# Side-chain substitutions in a minibinder against a putative pre-16S rRNA nuclease

The target was the putative pre-16S rRNA nuclease of Streptococcus pyogenes serotype M2.

Target sequence: MRIMGLDVGSKTVGVAISDPLGFTAQGLEIIKIDEEKAEFGFTRLEELVKQYQVEQFVIGLPKNMNNTNSPRVDASITYGNHIEHLFGLPVHYQDERLTTVEAERMLIEQADISRGKRKKVIDKLAAQLILQNYLNRNF

Starting binder sequence: GNKEIAKRFYKFLLNVLKEFKKAFKKLEEKGASKKAKYRSVAKHVGRATTLFNVFTALIELDEEPDNKKYIKEMRKLYEEILDYMKGKLN

All structures and binding outcomes described here were predicted by computation, not measured.

## 1. F12Y and N15D

In the binder's first helix, Phe12 grazed target Glu109 and Gln110, while Asn15 had no stable contact. The variant outperformed the starting design in silico and became the current lead. Tyr12 packed against target Met106 and Gln110, and binder Phe9 replaced Phe55 against that glutamine. Fuller packing by the tyrosine probably helped, although an indirect effect of Asp15, also out of contact, could not be excluded.

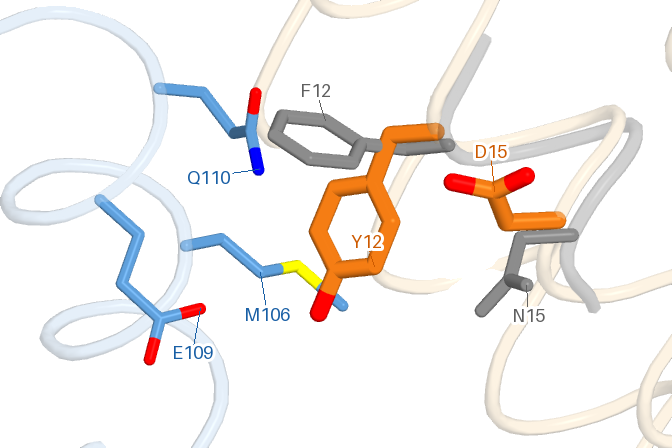
F12Y and N15D with target Met106, Glu109 and Gln110; old side chains are gray, new ones orange and target residues blue. Here and below, any dashes link polar atoms that lie close in one sampled model; a bond that most other predictions lack is treated as absent in the text.

## 2. A42S, R47K and T50I

In the binder's second helix, Ala42 touched target Phe23 and Phe139, Arg47 formed a salt bridge with Glu102, and Thr50 met Met106. This combination slightly outperformed the current lead in silico and was carried forward. Ile50 reached target Ala103, Met106, Leu129 and Gln132, whereas Ser42 kept only Phe23 and Lys47 lost the bridge. Isoleucine's fit to a largely nonpolar patch may have just outweighed those losses.

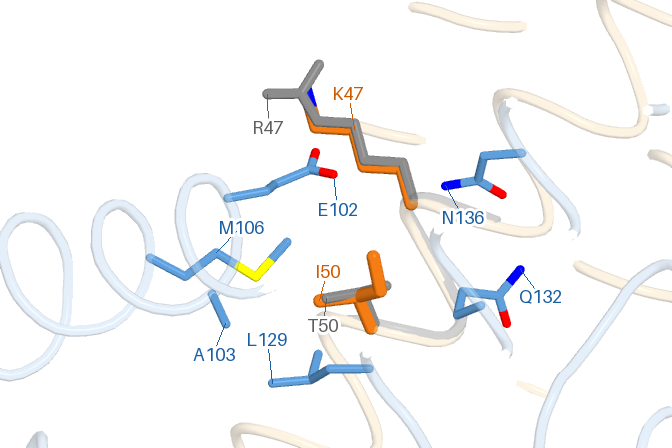
T50I and R47K with target Glu102, Ala103, Met106, Leu129 and Gln132.

## 3. Y12W, K47R and N53Y

Binder Tyr12 lay against target Met106 and Gln110, Lys47 brushed Glu102 and Met106, and Asn53 hydrogen-bonded to the Ala25 backbone. In silico, the variant underperformed the current lead. Trp12 traded target Gln110 for Glu109, Arg47 stayed peripheral, and Tyr53 settled on Leu125 and Gln128. Binder Val54 lost target Leu125, suggesting that the ring at 53 competed with existing packing.

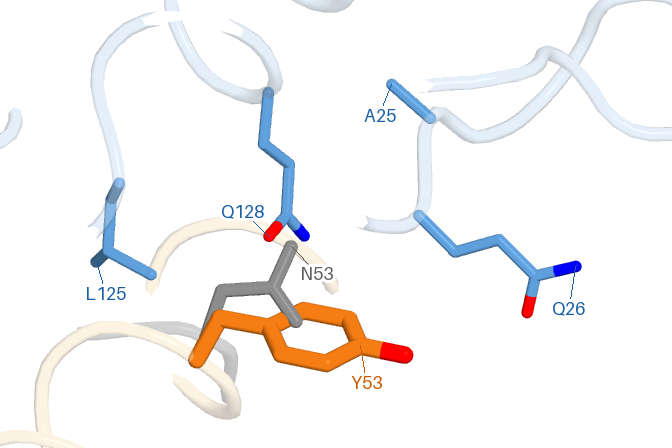
N53Y with target Ala25, Gln26, Leu125 and Gln128.

## 4. L51Y, L61Q and D62Q

Binder Leu51 contacted target Met106, Leu61 lay along Lys117, Lys120 and Val121, and the loop residue Asp62 paired with Lys117. The variant roughly matched the current lead in silico and was not kept. Tyr51 added a hydrogen bond to target Gln110 and Gln61 one to the Lys117 backbone, but the salt bridge and binder Tyr12's packing disappeared. Gains and losses apparently balanced.

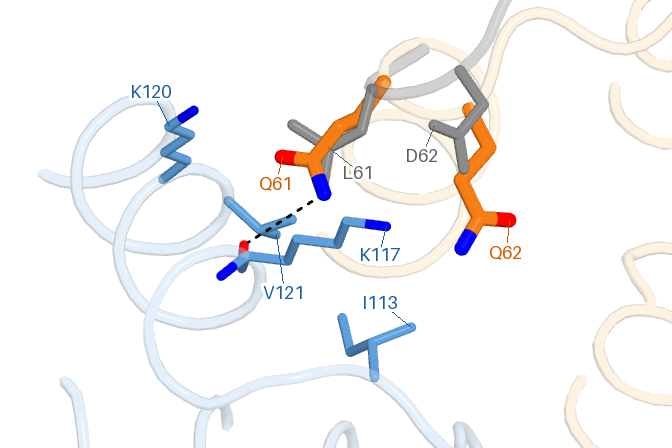
L61Q and D62Q with target Ile113, Lys117, Lys120 and Val121.

## 5. R8N and Y10L

Arg8, in the binder's first helix, hydrogen-bonded to the backbone of target Gln110; Tyr10 had no lasting target partner. The pair of substitutions underperformed the current lead in silico. Asn8 still bonded to that glutamine, but binder Phe9 and Tyr12 lost their packing. A less snug first helix was a plausible cause, with either substitution possibly responsible.

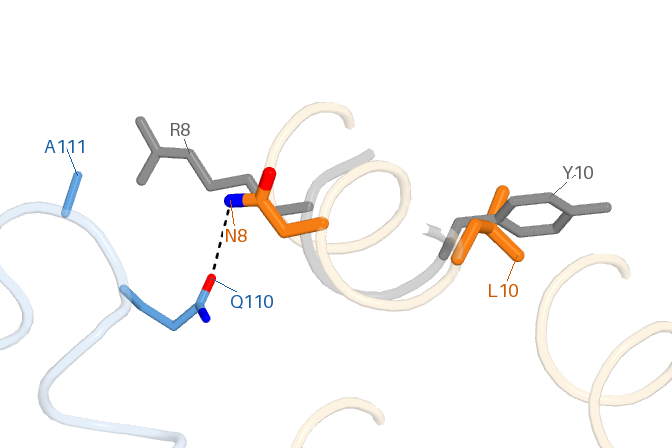
R8N and Y10L with target Gln110 and Ala111.

## 6. I50A and E60W

Binder Ile50 covered the patch around target Met106 and Leu129, and Glu60 formed a salt bridge with Lys124. The variant underperformed the current lead by a wide margin in silico. No reliable bound arrangement emerged, so its contacts could not be read. Removing nonpolar bulk, replacing a charge partner with a large ring, or both could have been to blame.

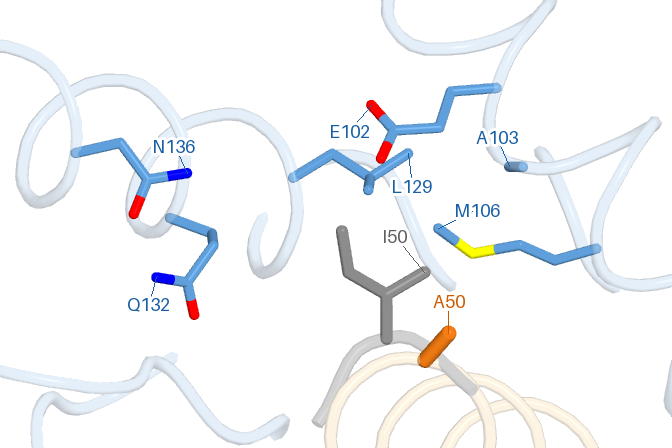
I50A with target Ala103, Met106, Leu129 and Gln132.

## 7. R8N, V45W and Y78E

Binder Arg8 bonded to the target's Gln110 backbone, Val45 rested on Phe23, and Tyr78, in the third helix, skimmed Thr24. Together the substitutions greatly underperformed the current lead in silico. Asn8 bonded to target Gln110, Trp45 touched Phe23 and Thr24, and Glu78 found no steady partner. Binder Tyr12 exchanged packing for hydrogen bonds. Tryptophan may have shifted the binder, or glutamate unsettled its fold.

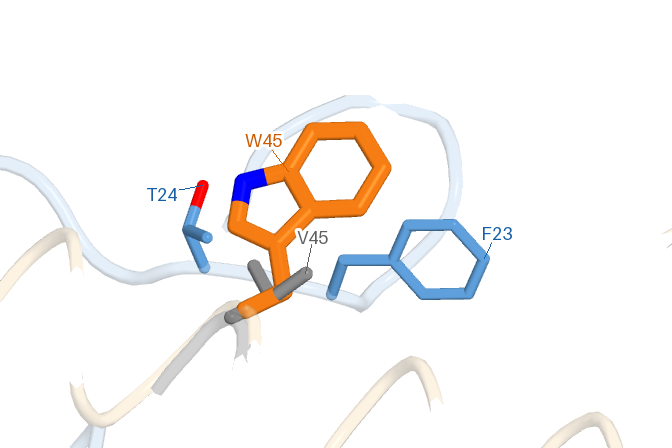
V45W with target Phe23 and Thr24.

## 8. T49N, I50M and L51V

Midway along the binder's second helix, Thr49 touched target Thr24, Ile50 the patch around Leu129, and Leu51 Met106. The result was about level with the current lead in silico, and the lead stood. Asn49 gained hydrogen bonds to target Gln132 and the Ala25 backbone, Met50 lay on Glu102 and Met106, and Val51 retained Met106. The new bonds perhaps offset narrower packing at 50.

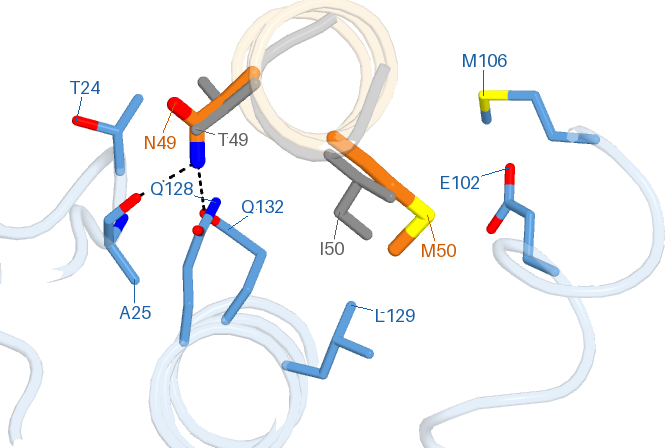
I50M and T49N with target Thr24, Ala25, Glu102, Met106 and Gln132.

## 9. Y12F, K47R and N53H

Binder Tyr12 spanned target Met106 and Gln110, Lys47 scarcely reached Glu102 and Met106, and Asn53 bonded to the Ala25 backbone. This variant underperformed the current lead in silico. Arg47 regained its bridge to target Glu102 but approached the like-charged Arg105, and Phe12 lost Met106. His53 contacted target Leu125 and Gln128 while binder Val54 lost Leu125, again suggesting crowding by a ring.

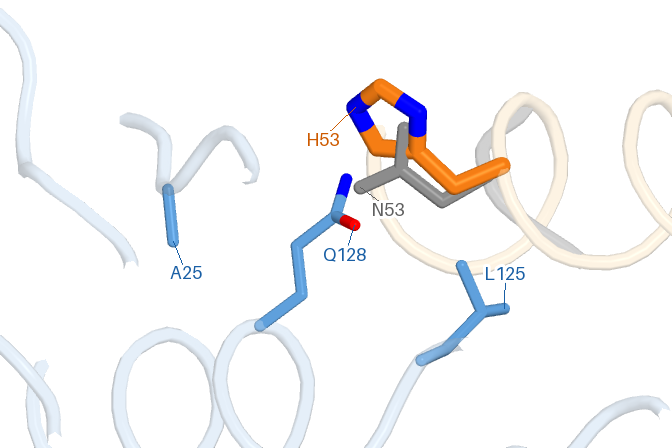
N53H with target Ala25, Leu125 and Gln128.

## 10. Y12S, I50W and L61E

Binder Tyr12 and Ile50 shared target Met106 among their partners, and Leu61 leaned on Lys117, Lys120 and Val121. In silico, the variant fell far below the current lead. Ser12 offered only a hydrogen bond to target Gln110, Trp50 lost Gln132, and Glu61 paired with Lys124. Binder Leu58 left target Leu107 and Val121, so an oversized residue at 50 may have disturbed packing along the helix.

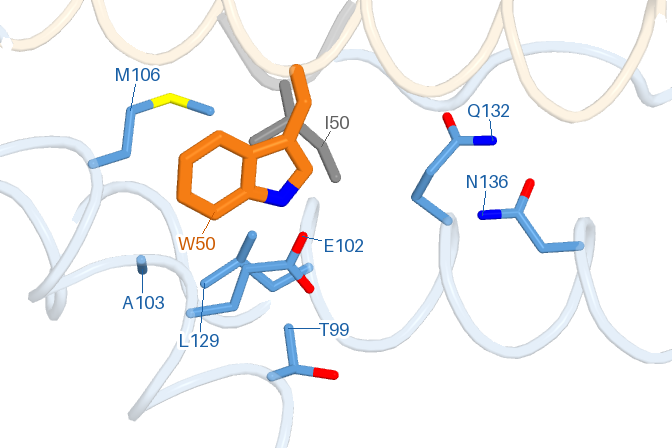
I50W with target Ala103, Met106, Leu129 and Gln132.

## 11. S42L and I50W

Binder Ser42 touched target Phe23, while Ile50 met Ala103, Met106, Leu129 and Gln132. Enlarging both gave a variant that heavily underperformed the current lead in silico. Leu42 added target Phe139 and Trp50 reached Leu125, but binder Tyr12 and Leu51 both lost target Met106. A second large drop with Trp50 pointed to a size limit, although that substitution was never tested alone.

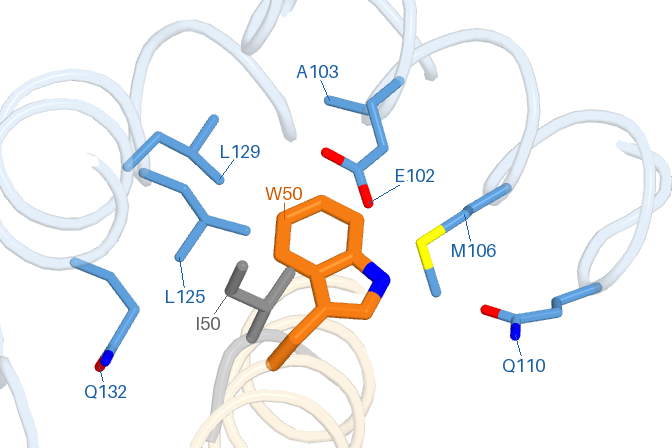
I50W with target Ala103, Met106, Leu125 and Leu129.

## 12. R8H, L51V and L61E

Binder Arg8 engaged the target's Gln110 backbone, Leu51 touched Met106, and Leu61 lay across Lys117, Lys120 and Val121. The current lead outperformed this variant in silico. All three new residues kept those partners, and Glu61 added a salt bridge to target Lys120. However, binder Ile50 lost target Met106 and Leu129, and binder Leu58 lost Ile113. An exposed charge pair probably could not repay that nonpolar packing.

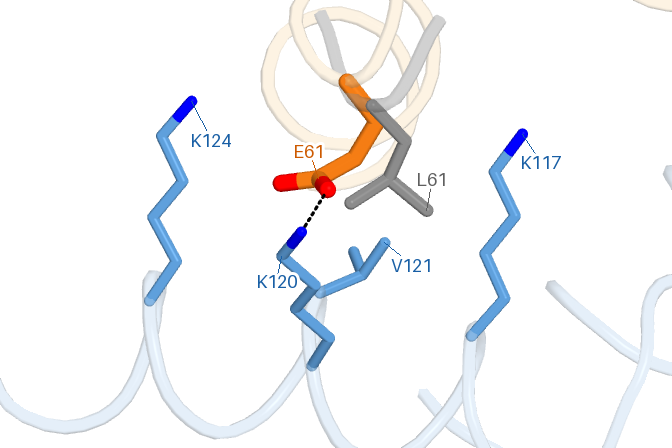
L61E with target Lys117, Lys120, Val121 and Lys124.

## 13. Y12W, Y38R and S42A

Binder Tyr12 packed against target Met106 and Gln110, while Tyr38 and Ser42 adjoined Phe23. The variant underperformed the current lead in silico. Those contacts survived, and Arg38 added hydrogen bonds to the backbones of target Leu21 and Phe139. Binder Asn53 switched its bond from target Ala25 to Gln128. The contacts did not clearly explain the decline.

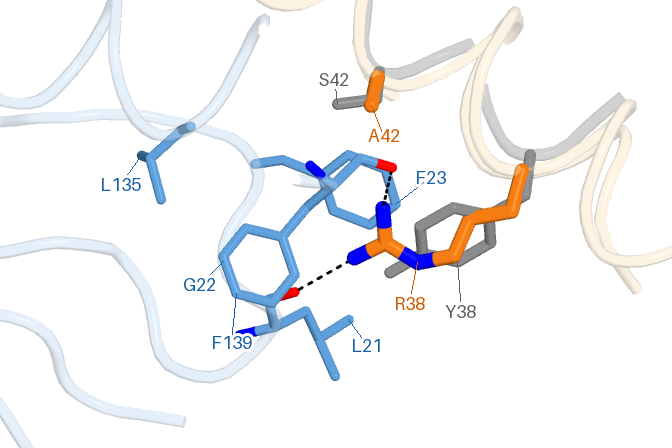
Y38R and S42A with target Leu21, Phe23 and Phe139.

## 14. L51T, N53A and T56V

Binder Leu51 touched target Met106, Asn53 bonded to the Ala25 backbone, and Thr56 had no persistent contact. This variant outperformed the current lead in silico and replaced it. Thr51 kept target Met106, Ala53 only grazed Leu125 and Gln128, and Val56 stayed out of contact. Binder Leu58 exchanged target Val121 for Ala111, and binder Asp62 lost its salt bridge. These contacts offered no clear explanation; alanine may have stabilized the helix or eased its fit, but no substitution was isolated.

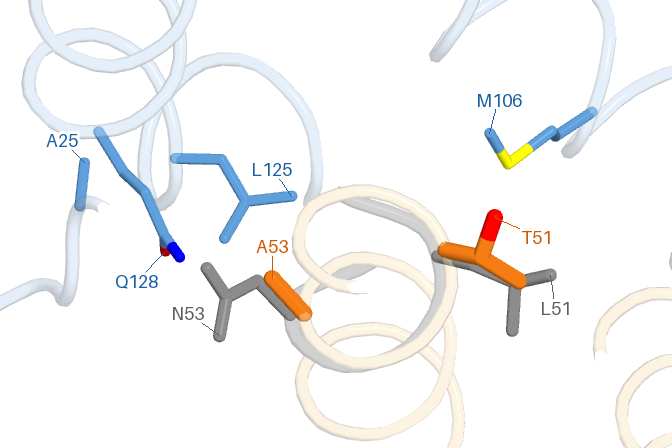
N53A and L51T with target Ala25, Met106, Leu125 and Gln128.

## What the predictions favored

Variant 14 was the best overall and far outperformed the start in silico. It carried F12Y, N15D, A42S, R47K, T50I, L51T, N53A and T56V.

Final binder sequence: GNKEIAKRFYKYLLDVLKEFKKAFKKLEEKGASKKAKYRSVSKHVGKATITFAVFVALIELDEEPDNKKYIKEMRKLYEEILDYMKGKLN

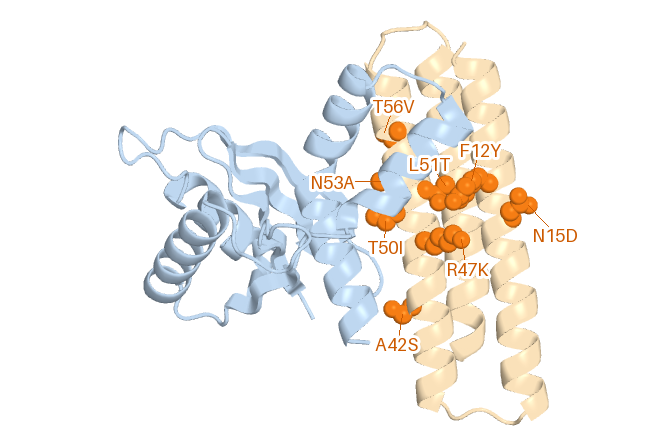
The final complex, with the target pale blue, the binder pale orange and side chains differing from the start as orange spheres.

The binder's second helix carried most of the confidently predicted interface. The predictions favored a medium-sized nonpolar residue at 50, where isoleucine met target Leu129 and Gln132. Binder Val54, Ala57, Leu58 and Leu61 extended that surface over target Leu107, Ile113, Val121 and Leu125, though the first three were never varied. Binder Tyr38, Val41, Ser42 and Val45 gathered around target Phe23, and binder Glu60 supplied an acidic partner for Lys124. In the first helix, Tyr12 was favored against target Met106 and Gln110, with binder Arg8 and Phe9 also engaging the glutamine.

Small residues sufficed at binder positions 51 and 53. The predictions disfavored variants with tryptophan at 12, 45 or 50, rings at 53, asparagine at 8, glutamate at 61, or I50A with E60W, although every substitution was judged in combination. Overall, they favored preserving close nonpolar packing over adding hydrogen bonds or salt bridges at its expense.